# Reading a nanobody interface on a spore coat protein U domain

The nanobody covers a patch of strands and adjoining loops on its target, a spore coat protein U domain-containing protein from Pseudomonadota. This surface mixes hydrophobic side chains with polar and acidic ones.

Target: MKALLIALLLFSGSAWADCSITPNQDFAVLDQDGGVNVQYLIECDEPTAATLQIDPGQMVLRSANNHEIPLSAALSGEALIDEVPIDVGDAPLLVTIEFRSVLSTSVRYKAAGVYSSSVRLDLNY

Starting binder: QVQLVESGGGMVQPGGSLRLSCAASGFTFSILDMSWVRRAPGKGPEWVSTILSEDGSTSYADSVKGRFTISRDNAKNTLYLQMNSLKPEDTALYYCATSITSYRKIRSHWGQGTQVTVSS

Co-folded model of the target and the binder:
């Protein structure tokens, strides 16, 4: 019998005081292979050239027993462990980030439980 | 020049319906994801819905799920939002938006918005 695995992703954004990053949802649950698309609104007081990134250390789902499952995040096919250039103009910037994990094929040991990651999208400028 | 022009807003009573349209020009509409975003008076922007270009999959904010339907007509370069069972909380200026990569930078383009007012 296959062990029950679920993935819990908690979303947030981080920017300096003159900009904000707001995800469209606080969390998502994945219960099989695939992904979730999360929309972020990025708004700055002044037009701003910047990059978006997620710290590579957050690109893993962990269980209470420290078992790990890989997590990926991409914007238009570019991995967010690399800095992705953006330009926030007069209007807010809307981006869609795809988070993916392969729960069934990437886990060689079928430890049941909840695997989680707190994912913070960083604006660097 | 990228243009997005929203229409179809108006005043409607709670429980009513409206269909918003967004006419797009100045870019290849069929290859871009399209979104609806709304801004209520005195509040920041709130994402409403997105339709992906690649597979046509759709997503919705929890507050509108089951009531709103996003769709696109690539032949007419037009994005739609069907809004049913409208609530006073849906009162906002509704924008269509897309993000375009140029010179390896991502920028968003928004229309002027169309006002939706839900009140008795």
């Amino acid at each position: 019998m296959k062990a029950l695995l679920i993935a819990l992703l908690l979303f947030s954004g981080s920017a300096w005081a003159d900009c904000s990053i707001t995800p469209n949802q606080d969390f998502a649950v994945l219960d099989q292979d695939g992904g979730v698309n999360v929309q972020y609104l990025i708004e700055c007081d002044e037009p701003t050239a910047a990059t978006l990134q997620i710290d590579p250390g957050q690109m893993v789902l962990r269980s209470a027993n420290n078992h790990e499952i890989p997590l990926s995040a991409a914007l238009s096919g570019e991995a967010l462990i690399d800095e992705v250039p953006i330009d926030v103009g007069d209007a807010p910037l809307l981006v869609t980030i795809e988070f993916r994990s392969v729960l069934s094929t990437s886990v060689r040991y079928k430890a049941a439980g909840v695997y989680s990651s707190s994912v913070r999208l960083d604006l660097n400028y | 020049q990228v243009q997005l022009v929203e229409s179809g807003g108006g005043m409607v009573q709670p429980g009513g319906s409206l269909r918003l349209s967004c006419a797009a020009s100045g870019f290849t509409f069929s290859i871009l994801d399209m979104s609806w975003v709304r801004r209520a008076p005195g509040k920041g922007p709130e994402w409403v819905s997105t339709i992906l270009s690649e597979d046509g999959s759709t997503s919705y904010a929890d507050s509108v799920k089951g009531r709103f339907t996003i769709s696109r007509d690539n032949a007419k370069n037009t994005l739609y939002l069907q809004m049913n069972s409208l609530k006073p909380e849906d009162t906002a200026l509704y924008y269509c938006a897309t993000s375009i990569t140029s010179y390896r930078k991502i920028r968003s383009h928004w229309g002027q918005g169309t006002q939706v007012t839900v009140s008795s």

All structures and outcomes here are computed, not measured. Each variant is compared with the template, the best design so far. Numbering is sequential along each chain, without an antibody scheme.

## S108H

Q: The binder's CDR3 Ser108 rests against target Leu93 and hydrogen-bonds to the Leu94 backbone. Should histidine here bind worse than the template?

A: Yes, it is predicted to bind far worse. No reliable complex emerges, perhaps because the ring cannot fit where serine approaches the strand.

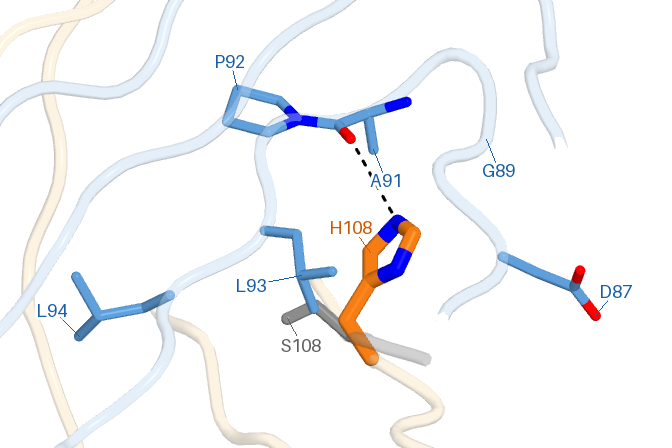
S108H near target Pro92, Leu93 and Leu94, with the old side chain gray, the new one orange and target residues blue. The close-ups each come from a single predicted structure, whose polar contacts are dashed; the description keeps to bonds found in a majority of the models.

## K105F

Q: The binder's CDR3 Lys105 lies against target Asp87. Up, down or flat: predicted binding with phenylalanine?

A: Down. The binder's placement becomes uncertain, and losing a positive charge beside the aspartate is a plausible cause.

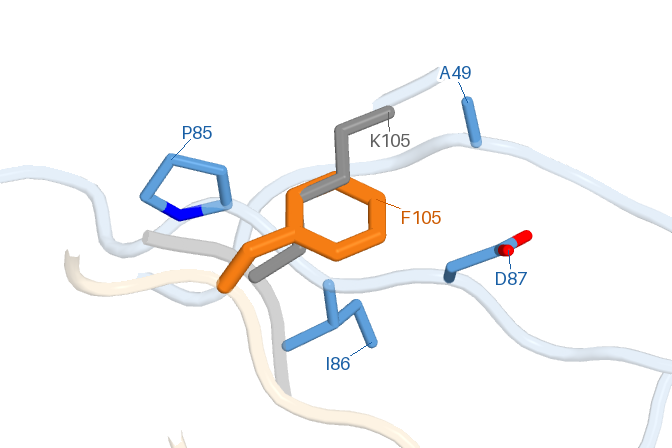
K105F near target Ala49, Pro85, Ile86 and Asp87.

## R104V

Q: The binder's CDR3 Arg104 only grazes target Pro85. Is the valine variant's modelled binding stronger or weaker?

A: Much weaker, with no dependable docking. So faint a contact does not explain this, though branched valine might distort the loop.

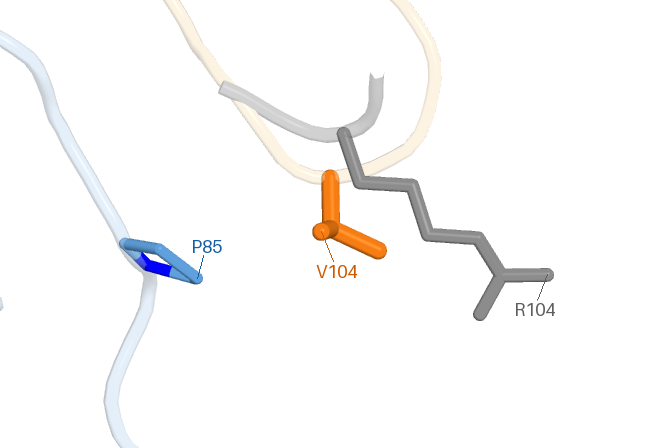
R104V near target Pro85.

## S99P

Q: The binder's CDR3 Ser99 hydrogen-bonds to the backbone of target Leu94. Does a swap to proline lose predicted affinity?

A: Yes, a great deal. The model finds no convincing arrangement, probably because proline lacks the hydroxyl and constrains the backbone.

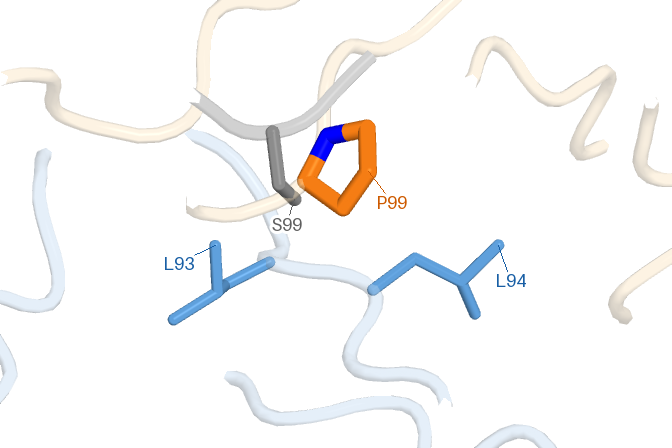
S99P near target Leu93 and Leu94.

## K105Y

Q: Tyrosine replaces binder Lys105, which touches target Asp87. Should this variant bind worse than the template?

A: Yes, worse binding is expected, and the bound geometry is uncertain. Tyrosine's hydroxyl apparently cannot stand in for a positive charge.

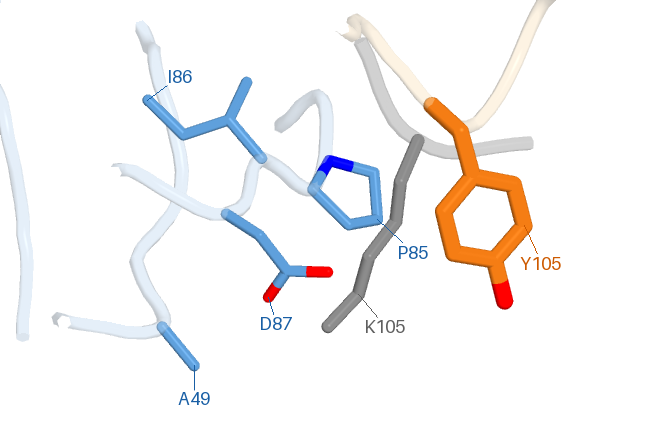
K105Y near target Ala49, Pro85, Ile86 and Asp87.

## S108D

Q: Aspartate replaces binder Ser108, which meets target Leu93 and the Leu94 backbone. Does computed binding go up, down or stay flat?

A: Sharply down, without a trustworthy complex. Like histidine, aspartate may be a poor match for a site suited to a small, neutral hydrogen-bonding group.

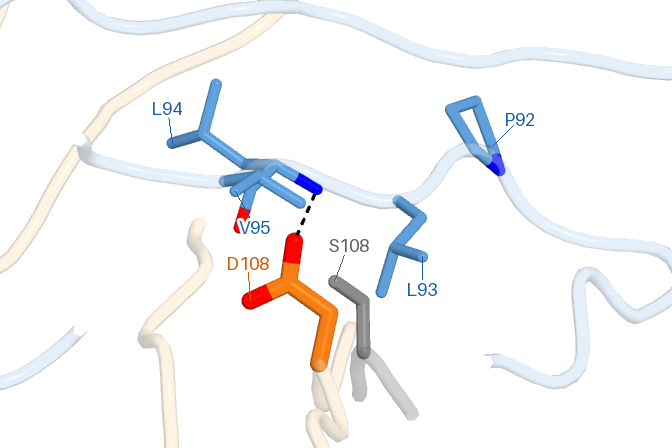
S108D near target Pro92, Leu93, Leu94 and Val95.

## R107E

Q: The binder's CDR3 Arg107 forms a salt bridge with target Asp87. With glutamate, is predicted binding stronger or weaker?

A: Weaker. New contacts cannot be assigned reliably, but reversing the charge probably turns attraction into repulsion.

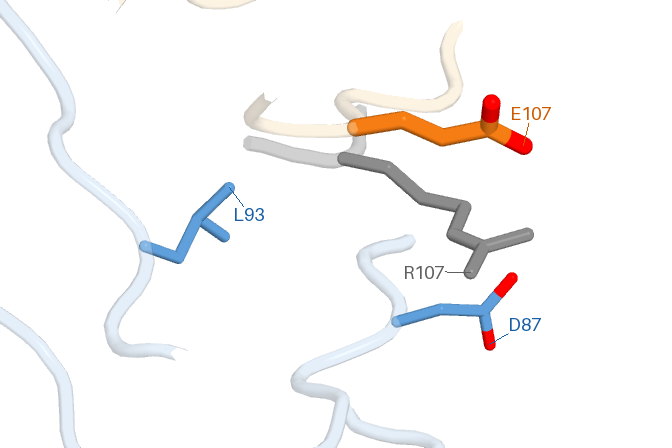
R107E near target Asp87 and Leu93.

## S99Q

Q: Glutamine replaces binder Ser99, which bonds to the backbone of target Leu94. Is affinity lost?

A: Yes, the predicted loss is large, and the binder has no clear placement. Glutamine can hydrogen-bond but is probably too long to reproduce serine's geometry.

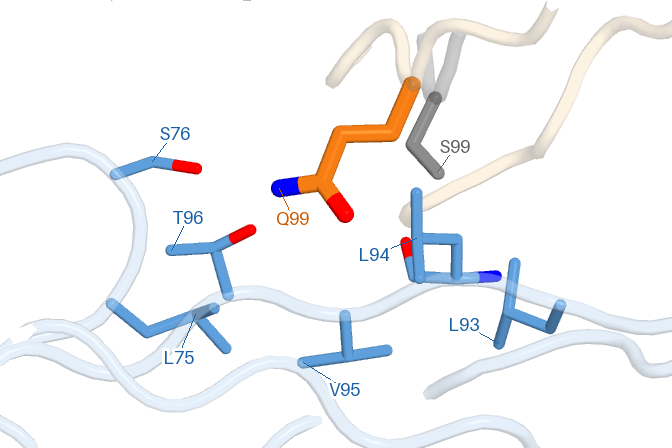
S99Q near target Leu75, Leu93, Leu94 and Val95.

## S99L

Q: Leucine takes the place of binder Ser99 and its hydrogen bond to target Leu94. Should this variant bind worse?

A: Yes, far worse in the prediction, with no credible complex. Together with proline and glutamine, this suggests that the position needs both small size and a hydroxyl.

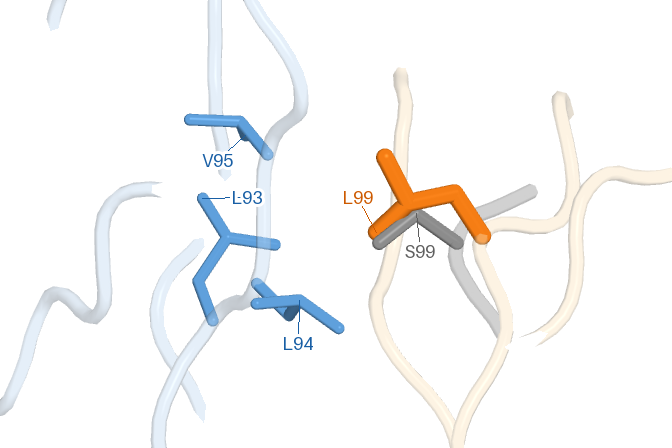
S99L laid onto the template's pose, near target Leu93, Leu94 and Val95.

## R104S

Q: Serine replaces binder Arg104, which brushes target Pro85. Up, down or flat: expected binding?

A: Up, and this variant becomes the template. Ser104 also just brushes Pro85, while binder Ile106 loses contact with target Ile86 and binder Arg107 loses its salt bridge to Asp87. The contacts at 104 do not explain the gain; serine may suit the loop's shape better than arginine or valine.

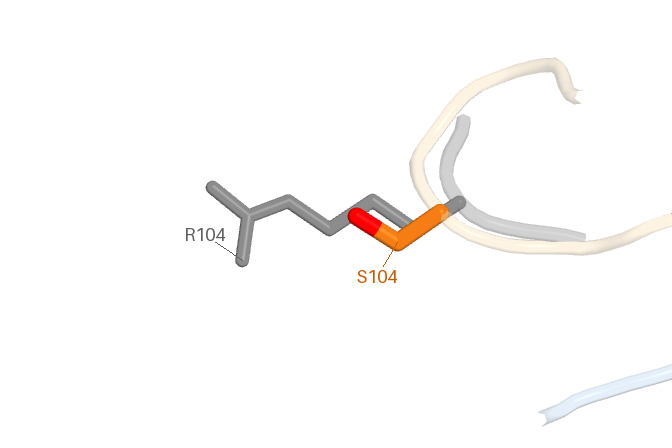
R104S, with no target residue close enough to be drawn.

## K105R

Q: Binder Lys105 now lies against target Pro85 and forms a salt bridge with Asp87. Does arginine make modelled binding stronger or weaker?

A: Stronger, so K105R joins R104S in the template. Arg105 keeps both contacts, presses against Asp87 and hydrogen-bonds to the backbones of target Ala50 and Ile86. Its guanidinium group likely helps by adding hydrogen-bond donors while retaining the charge.

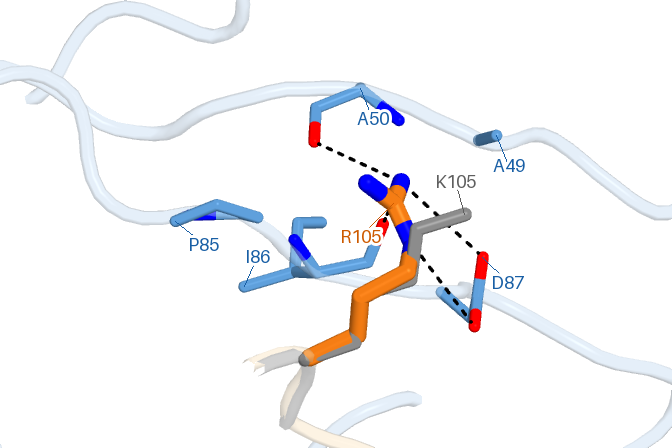
K105R near target Ala50, Pro85, Ile86 and Asp87.

## S59Q

Q: The binder's CDR2 Ser59 hardly reaches target Gln39. Does a swap to glutamine cost affinity?

A: No, predicted affinity is about the same, and the template keeps serine. Gln59 hydrogen-bonds to target Gln39 and rests against Asn37, bonding to its backbone. These bonds may merely repay the cost of shedding water and ordering a longer side chain.

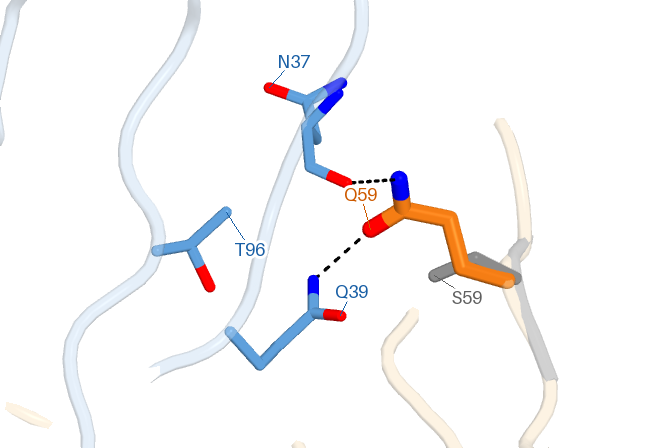
S59Q near target Asn37, Gln39 and Thr96.

## I106E

Q: In the current template, CDR3 Ile106 nestles against target Leu75 and Ile86, and its backbone pairs with those of Pro85 and Asp87. Should glutamate here bind worse?

A: Yes, far worse binding is predicted. No reliable arrangement appears, probably because burying a charge among hydrophobic side chains is costly.

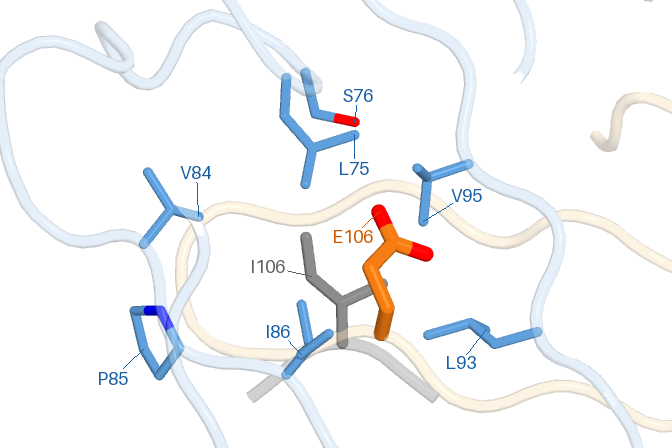
I106E near target Leu75, Pro85, Ile86 and Leu93.

## R107G

Q: Binder Arg107 again has its salt bridge to target Asp87 in this template. Up, down or flat: computed binding with glycine?

A: Far down, and the docking is uncertain. Glycine removes the charged side chain and may also loosen the loop.

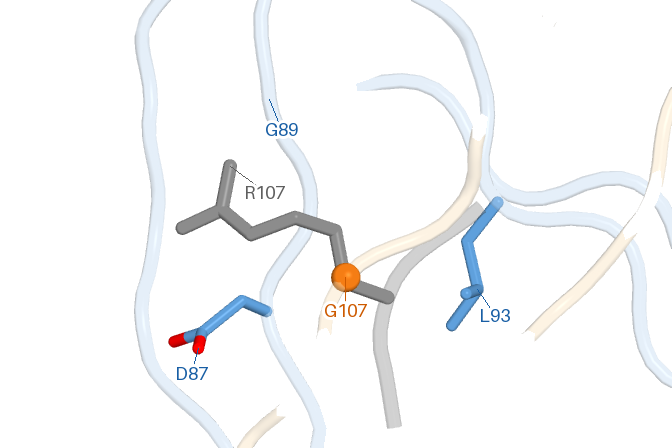
R107G laid onto the template's pose, near target Asp87, Gly89 and Leu93.

## I106Y

Q: Tyrosine replaces binder Ile106, which contacts target Leu75 and Ile86. Is predicted binding stronger or weaker?

A: Neither; it is about equal, so isoleucine stays. Tyr106 keeps those contacts and the backbone pairing, reaches target Leu93 and Val95, and hydrogen-bonds to Ser76. Binder Trp47 loses contact with target Leu94, which may offset the additions.

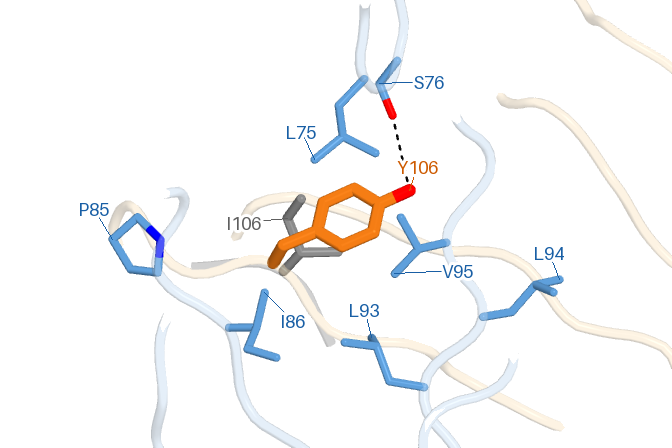
I106Y near target Leu75, Ser76, Ile86, Leu93 and Val95.

## L52S

Q: The binder's CDR2 Leu52 makes only glancing contact with target Asn37. Does the serine variant lose affinity?

A: No, it gains predicted affinity and becomes the template. Ser52 has no consistent target contact, so the interface offers no direct explanation. Removing an underused hydrophobic side chain may help.

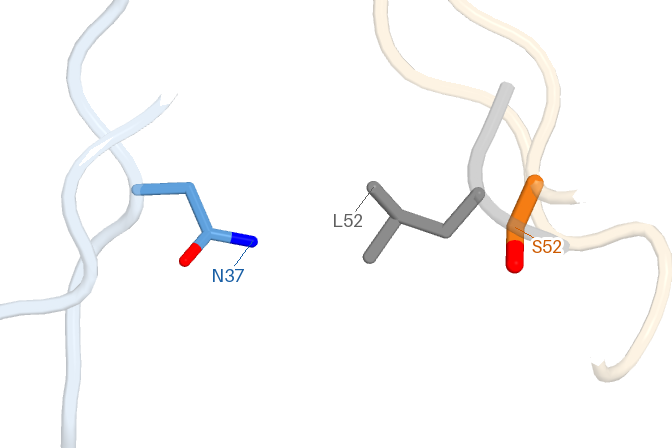
L52S near target Asn37.

## S35F

Q: The binder's CDR1 Ser35 lightly touches target Leu94. Should phenylalanine here bind worse than the template?

A: Yes, it is predicted to bind worse, so serine stays. Phe35 settles against Leu94, but the binder's framework Arg39 loses its salt bridge to target Glu43. The bulky ring may shift how the binder sits.

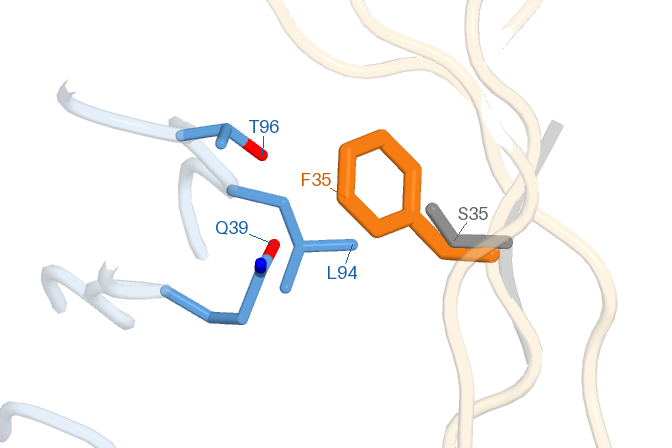
S35F near target Gln39, Leu94 and Thr96.

## R104S+K105R+L52S

The best design in the series carries these three swaps and is predicted to bind far better than the start, in a confidently modelled complex.

Final binder: QVQLVESGGGMVQPGGSLRLSCAASGFTFSILDMSWVRRAPGKGPEWVSTISSEDGSTSYADSVKGRFTISRDNAKNTLYLQMNSLKPEDTALYYCATSITSYSRIRSHWGQGTQVTVSS

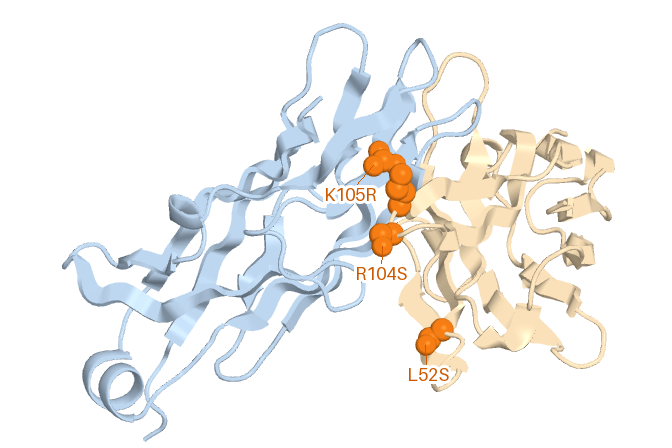
The final complex, with the target pale blue, the binder pale orange and the side chains of R104S+K105R+L52S as orange spheres.

The predictions favor a binder whose CDR3 grips two target stretches, Pro85 to Asp87 and Leu93 to Leu94. Along the first, they favor arginines at binder positions 105 and 107 around the aspartate, with isoleucine or tyrosine at 106 against the hydrophobic patch. Along the second, they favor serines at 99 and 108 that bond to the Leu94 backbone. Serine is also preferred at 52 and 104, where there is little contact.

The framework completes the modelled interface, though no swap tests these positions. Binder Pro45 and Trp110 cover target Leu41 and Pro92, Trp47 meets target Asn24, Gln39 and Leu94, and Arg39 pairs with target Glu43.

In the binder, the predictions argue against larger side chains at 99 and 108, acidic residues at 106 to 108, aromatics at 105, glycine at 107, valine at 104 and phenylalanine at 35.